The target was a DUF493 domain-containing protein from unclassified Candidatus Omnitrophota.

Target sequence: MSERLPSVPKLQFPIICHYRIIAVNRNEISVDIESVLKKFEVKTKLQDGNKSNKSNYLSFGVDINVKSKEEMCKVNSDLLNVEGVKMVL

Starting nanobody (VHH), numbered sequentially like the target: QVQLQESGGGLVQAGGSLRLSCAASGTISNILQMGWYRQAPGKEREFVATIPISGITNYADSVKGRFTISRDNAKNTVYLQMNSLKPEDTAVYYCAVFKEDDDDPDDYLDYWGQGTQVTVSS

Folding the sequences together gives this model.
């Protein structure tokens, strides 16, 4: 059974959301992610989360001031559309 | 090792509907996300819909409002309900599973199905 709430509580926008982005370790992955982020009000620079040399994936963190529920969804979908981005948590 | 089996593809007229299924078997602990991706001839594989363990679904802009992803946790099966199909939806659709590495929880593993063809005629 899904762990999500049965109904969405009322959100008060704008709200600062912390995003964790899991992506393949490829050349220019951070540049491509930052290119997407230019469309939004980013509050922190894109930060490396995990530094494991064994990882096939990189983890990035960023805070975004999200203006609406529609923008919240747009952040996720735009990031997932970047080649190599696998999860937005 | 995760094995993925897609089904439900086929030929359909524009405006029609299809429902894709993807059953996961094998070492299916620690699944973080299941999702659907598609690849049209001559194009790169693109994200269609994902459902992470949290249950909060994500959709590509091109399918939002027309496609619905859902998951049956008891069966480890993910579904894609595709409505109002358009010729541009024609592609091979792939199921993918993302999980934590059992030996290194800071690393992630991805598994892919063989794909199922969806063809939408005008």
């Amino acid at each position: 059974m899904s762990e999500r709430l049965p109904s969405v509580p009322k959100l008060q926008f704008p709200i600062i959301c912390h995003y964790r982005i899991i992506a393949v370790n490829r050349n220019e992955i951070s540049v491509d992610i930052e290119s997407v982020l230019k469309k939004f009000e980013v509050k922190t620079k894109l930060q490396d989360g995990n530094k494991s040399n064994k990882s096939n994936y990189l983890s990035f963190g960023v805070d975004i001031n999200v203006k609406s529920k529609e923008e919240m969804c747009k952040v996720n979908s735009d990031l997932l559309n970047v080649e190599g981005v696998k999860m937005v948590l | 090792q995760v094995q993925l089996q897609e089904s439900g593809g086929g030929l359909v007229q524009a405006g029609g509907s299809l429902r894709l299924s993807c059953a996961a078997s094998g070492t299916i602990s620690n699944i973080l996300q299941m999702g659907w991706y598609r690849q049209a001839p001559g194009k790169e594989r693109e994200f269609v819909a994902t459902i992470p363990i949290s249950g909060i679904t994500n959709y590509a802009d091109s399918v939002k409002g027309r496609f619905t992803i859902s998951r049956d946790n008891a069966k480890n099966t993910v579904y894609l309900q595709m409505n109002s199909l358009k010729p541009e939806d024609t592609a091979v659709y792939y199921c993918a599973v993302f999980k934590e590495d059992d030996d290194d929880p800071d690393d992630y593993l991805d598994y892919w199905g063989q794909g199922t063809q969806v063809t939408v005629s005008s």

Nothing was measured in the laboratory: all structures were predicted, and each effect was judged by a computed score for the interface.

Round 1 tested F98L in the binder's CDR3, which was inferior to the starting design by the score. F98 had rested against K86 and M87 on a strand of the target, whereas the leucine variant could not be placed with confidence. The smaller side chain may have covered that strand less well in this setting. The starting design remained the reference, the design against which new changes were compared.

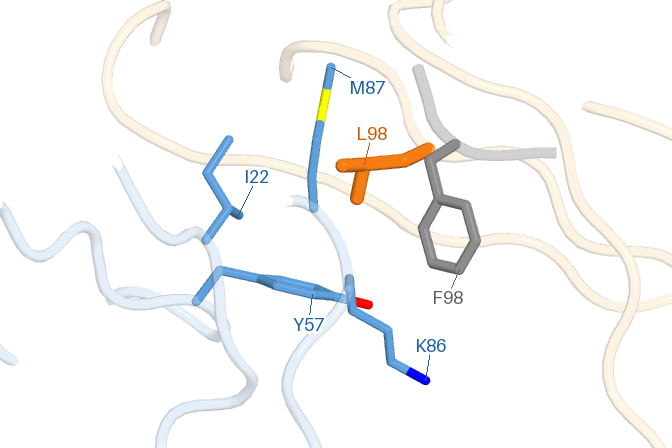
F98L near target I22, Y57, K86 and M87, with the old side chain in gray, the new one in orange and target residues in blue. Only one of the repeated predictions is pictured each time, with dashes for its possible hydrogen bonds; the text follows the consensus of the predictions, so the two can differ.

Round 2 combined Q33W in CDR1 with Y108W in CDR3, and the score rated the pair far inferior. Binder Q33 had hydrogen-bonded to the backbone of target K86 and leaned on M87, while binder Y108 had lain against target I22, Y57 and M87. No reliable arrangement emerged with the tryptophans. Loss of the glutamine's bond or crowding by either large ring could have been responsible, and neither change was kept.

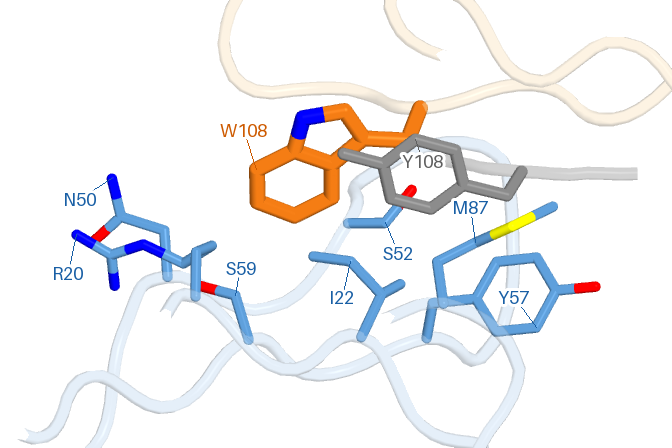
Y108W with target R20, I22, N50, S52, Y57, S59 and M87.

In round 3, G55Y in CDR2 and D107L in CDR3 together scored level with the reference. Binder position 55 made no consistent contact as either glycine or tyrosine. Binder D107 had touched target S55 and hydrogen-bonded to the backbone of N56, but leucine, which has no polar side-chain group, did not engage this loop. The binder also shifted on the target, so the tie may have reflected a different fit and did not show that the aspartate was unimportant. The reference was retained.

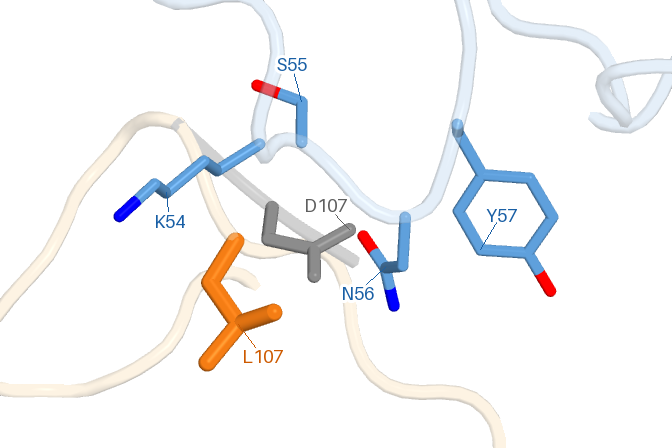
D107L beside target K54, S55, N56 and Y57.

Round 4 paired N58R in CDR2 with F98W and gave an inferior score. Binder N58 had hydrogen-bonded to N76 and touched L80 on a target helix, and binder F98 had covered target K86 and M87. Both replacements were larger than the residues they displaced and may have fitted poorly, but the modelled complex was too uncertain to implicate either. Both were dropped.

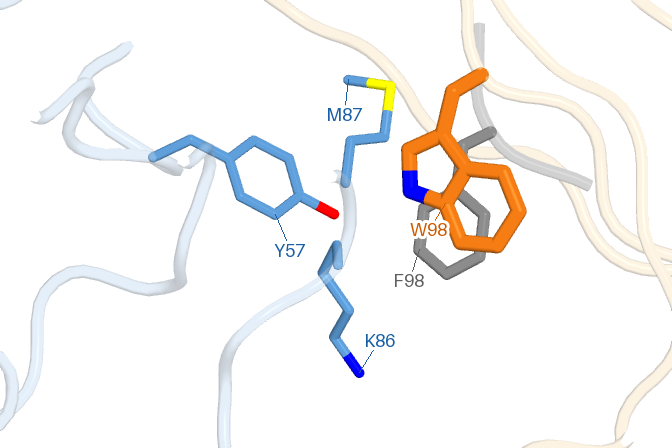
F98W with target Y57, K86 and M87.

Y108S, tested alone in round 5, was far inferior by the score and was discarded. Serine removed the ring that had lain against target I22, Y57 and M87, and the binder no longer had a well-defined placement. Because this was the only change, it suggested that this largely hydrophobic patch needed a substantial side chain to cover it.

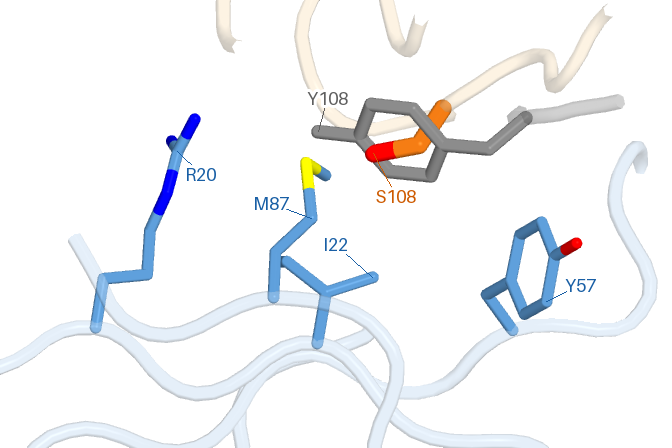
Y108S with target R20, I22, Y57 and M87.

Round 6 introduced D103E in CDR3 and left the score essentially unchanged. Neither residue contacted the target consistently, so a longer side chain with the same charge apparently had nothing to gain there. The change was not adopted.

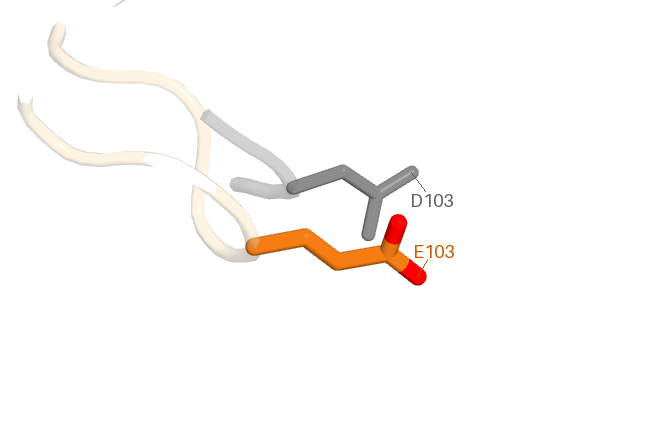
D103E, with no target residue close enough to be drawn.

Round 7 made the same substitution farther along CDR3, D110E, which was superior by the score. Binder D110 had hydrogen-bonded to target Y57. The glutamate preserved that bond, settled against Y57 and K86, and formed a salt bridge with K86. Its extra methylene group probably brought the carboxylate within reach of the lysine. This design became the reference.

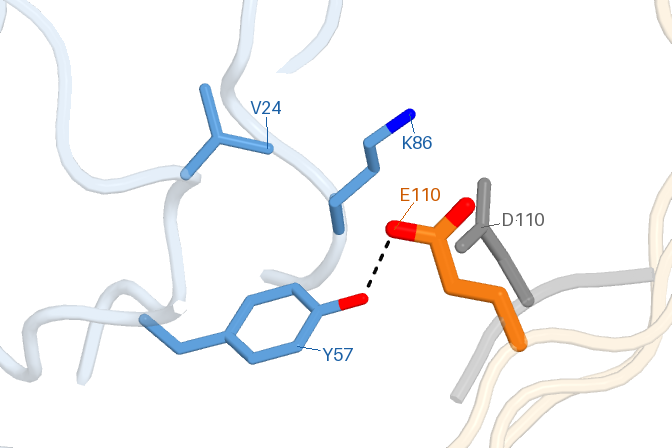
D110E with target V24, Y57 and K86.

Round 8 combined D104E and Y108F, both in CDR3, and was comparable to the reference by the score. Binder E104 kept the aspartate's hydrogen bond to the backbone of target N53 and added a further bond and closer contact with that residue. Binder F108 touched target I22, Y57 and M87 as the tyrosine had, suggesting that these contacts depended on the ring and not the hydroxyl. Binder E110, however, lost its packing against target Y57. Gains and losses may have cancelled, and the pair was set aside.

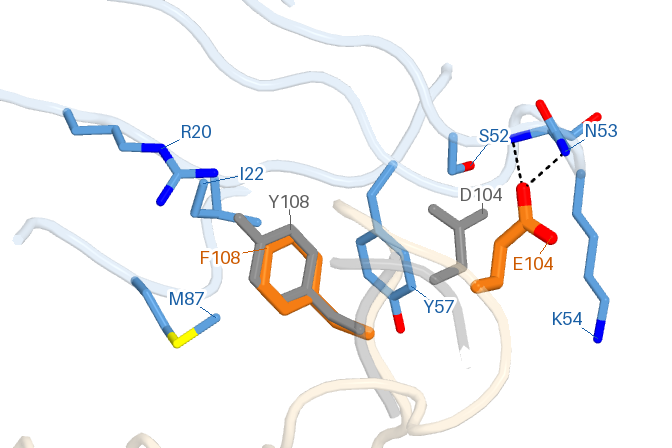
D104E/Y108F with target R20, I22, S52, N53, K54, Y57 and M87.

In round 9, F98L/D102E scored as superior and became the reference. Binder L98 lay against target Y57 and M87, where phenylalanine had touched K86 and M87. Position 102 in CDR3 stayed off the target with either acid. Elsewhere, binder P52 reached target M87, and binder D107 recovered contact with target S55 and the N56 backbone, while Y108 lost target M87 and E110 again lost its packing against target Y57. F98L alone had been inferior in round 1, so its effect apparently depended on context. Binder E110, now paired with target K86, may have made the phenylalanine dispensable, although a contribution from D102E could not be excluded.

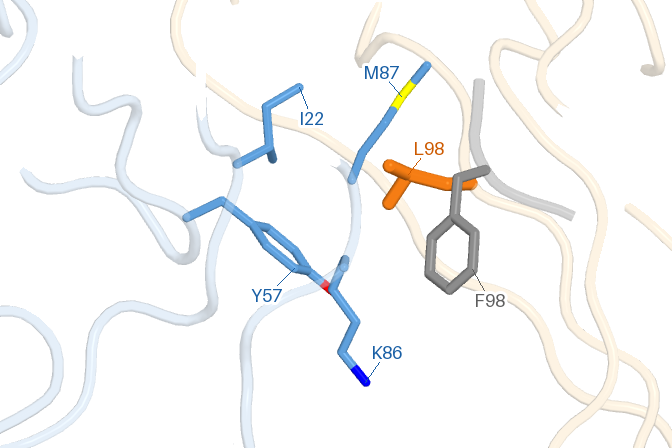
F98L with target I22, Y57, K86 and M87.

Round 10 tested N58Y/D106K, with a far inferior score. Binder N58 had been hydrogen-bonded to target N76 and in contact with L80, whereas D106 in CDR3 had only grazed target N50, S55 and Y57. The variant yielded no trustworthy complex. The tyrosine may have been too large for the helix contact, or the lysine may have been repelled by nearby target lysines such as K51. The pair was rejected.

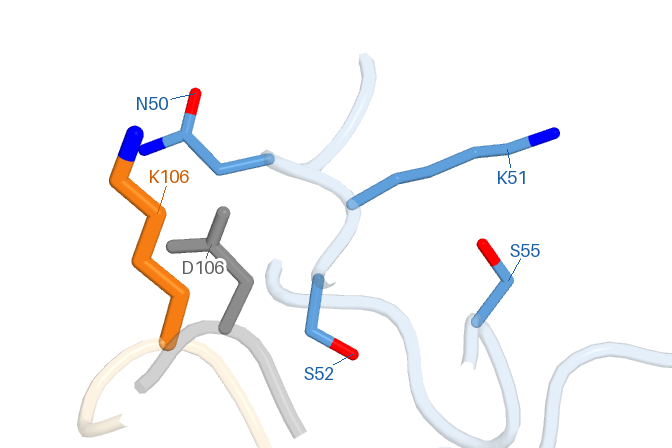
D106K with target N50, K51, S52 and S55.

D106Y/Y108I followed in round 11 and was also far inferior by the score. Binder Y106 hydrogen-bonded to target N50 and lay along N50, K51 and S52, much more contact than the aspartate had made. Binder I108 touched target Y57 and bonded to it through its own backbone, but lacked the tyrosine's contact with I22. Binder L98 gained target K86 and D104 gained target N53, yet P52 lost target M87 and D107 let go of target S55 and N56. The new contacts seemingly did not compensate for those displaced, and neither change was retained.

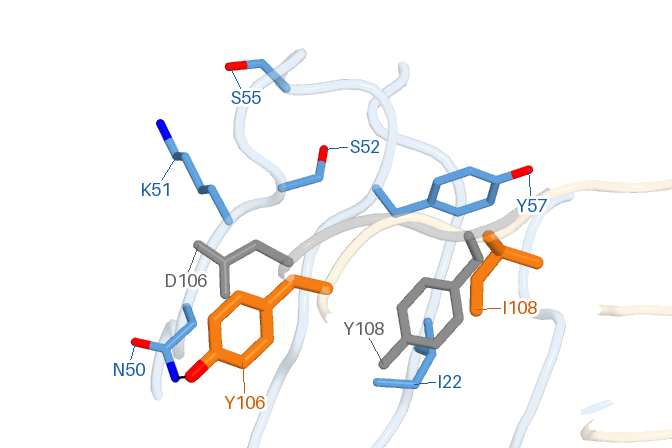
D106Y/Y108I with target I22, N50, K51, S52, S55 and Y57.

Round 12 joined Y59P in CDR2 to D106Y, and the score again placed the variant far below the reference. Binder position 59 merely brushed target S77 with either residue, and Y106 rested on target N50 and S52. Binder D104 and D107 gained contact with target S52, and D104 bonded to the target N53 backbone. As in round 11, binder P52 lost target M87 and D107 lost target S55 and N56. The recurrence suggested that a bulky residue at 106 displaced its neighbor, although the proline may also have strained the binder's backbone. Both changes were discarded.

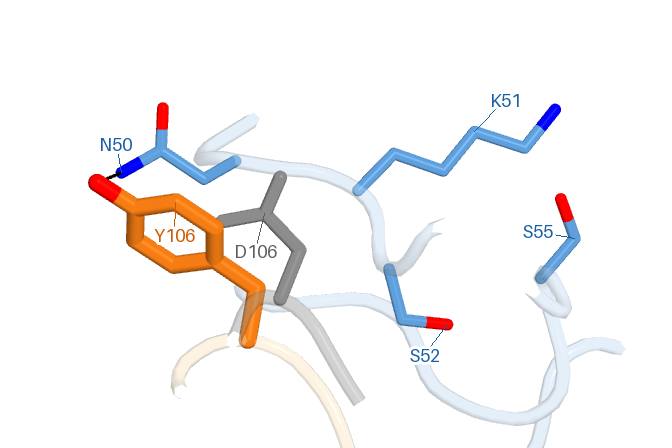
D106Y with target N50, K51, S52 and S55.

Round 13 altered CDR2 with P52L/I56Y, a combination superior by the score. Binder P52 had touched only target M87, and leucine extended this hydrophobic contact to L89. Binder I56 had lacked a steady partner, whereas tyrosine reached the target helix and hydrogen-bonded to N76. Either addition could have accounted for the gain, and both entered the new reference.

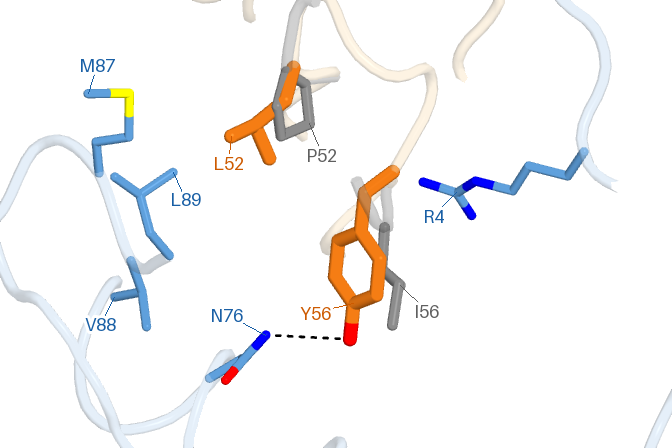
P52L/I56Y with target R4, N76, M87, V88 and L89.

D107Y, the sole change in round 14, was far inferior by the score and was not kept. In the reference, binder D107 sat against target S55 and N56, hydrogen-bonding to N56 and to the backbone of N56 and Y57. With tyrosine, the prediction settled on no dependable placement. A compact carboxylate is well suited to accepting bonds from backbone amides, which a large ring probably could not reproduce. The milder result with leucine in round 3 had involved another reference, a second change and a shifted binder.

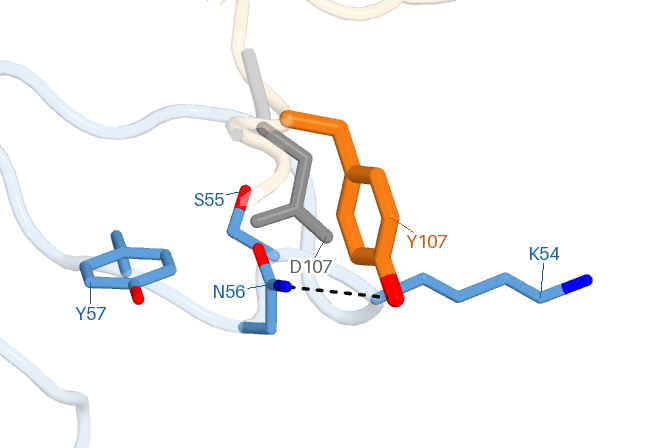
D107Y with target K54, S55, N56 and Y57.

Round 15 combined I28T in CDR1 with Y108F and was inferior by the score. Binder position 28 had no consistent target contact before or after, F108 kept the tyrosine's contacts with target I22 and Y57, and framework residue F47 gained contact with target S77. The contacts did not explain the decline, and the reference stood.

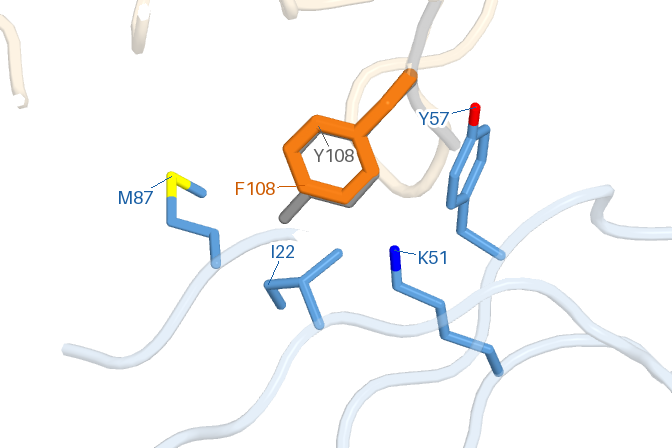
Y108F with target I22, K51, Y57 and M87.

In round 16, D106G/Y108F proved superior by the score and was carried forward. Binder D106 had bonded through its backbone to target S55, whereas glycine only skimmed S52. F108 again preserved contact with target I22 and Y57. Binder D101 gained a salt bridge with target K54, and D104 engaged target S52 and the N53 backbone, although E110 lost its hydrogen bond to target Y57. Glycine's flexibility may have let CDR3 settle along the target loop. Since Y108F had given no gain in its other pairings, D106G was the likelier contributor, but it was never tested alone.

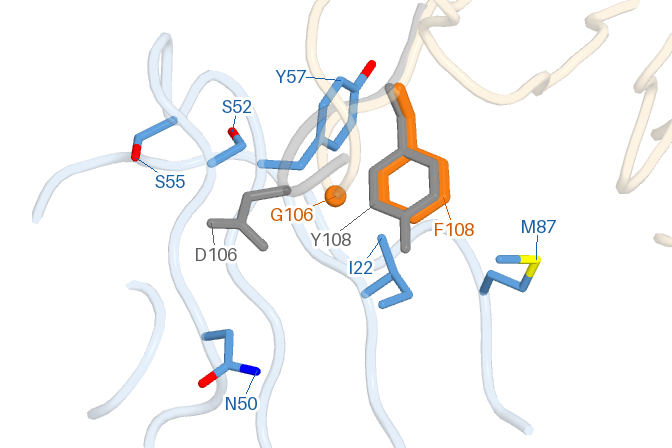
D106G/Y108F with target I22, N50, S52, S55, Y57 and M87.

The round 16 design was the best overall, far superior to the start by the score and with a confidently predicted interface. It carried P52L/I56Y/F98L/D102E/D106G/Y108F/D110E.

Final sequence: QVQLQESGGGLVQAGGSLRLSCAASGTISNILQMGWYRQAPGKEREFVATILISGYTNYADSVKGRFTISRDNAKNTVYLQMNSLKPEDTAVYYCAVLKEDEDDPGDFLEYWGQGTQVTVSS

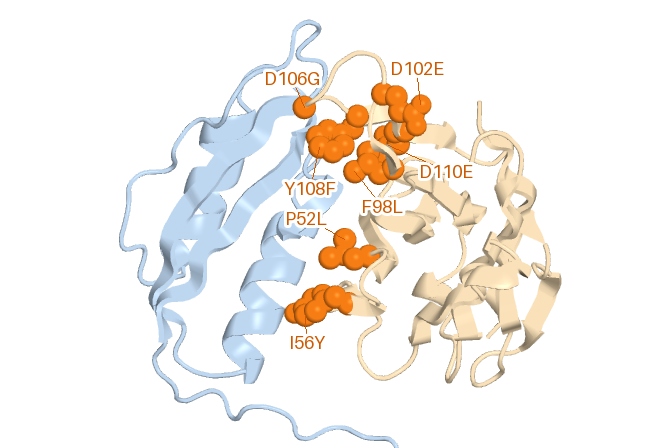
The whole final complex, with the target in pale blue, the binder in pale orange and side chains that differ from the start as orange spheres.

Taken together, the predictions favored hydrophobic cover for the target's strands. Binder L32, L52 and L98 gathered around target M87, with L52 extending to L89, and a phenylalanine or tyrosine ring at binder position 108 covered target I22 and Y57. Target K86 was met by a backbone hydrogen bond from binder Q33 and by glutamate at 110, which outperformed the shorter aspartate. On the target helix, binder Y56 and N58 bonded to N76, binder F47 and N58 touched L80, and framework residue D61 paired with target K74.

Along the target loop from S52 to N56, the predictions favored short acidic side chains: binder D101 opposite target K54, and D104 and D107 bonded to the target backbone, with glycine at 106. They disfavored serine at binder position 108 and tyrosine at 107. Designs with tryptophan at 33 or 98, tryptophan or isoleucine at 108, arginine or tyrosine at 58, proline at 59, or lysine or tyrosine at 106 were also inferior, though these were tested only in pairs. Extra contacts were predicted to help when they complemented the hold on the target's strands and loop, and to be a poor trade when they displaced it.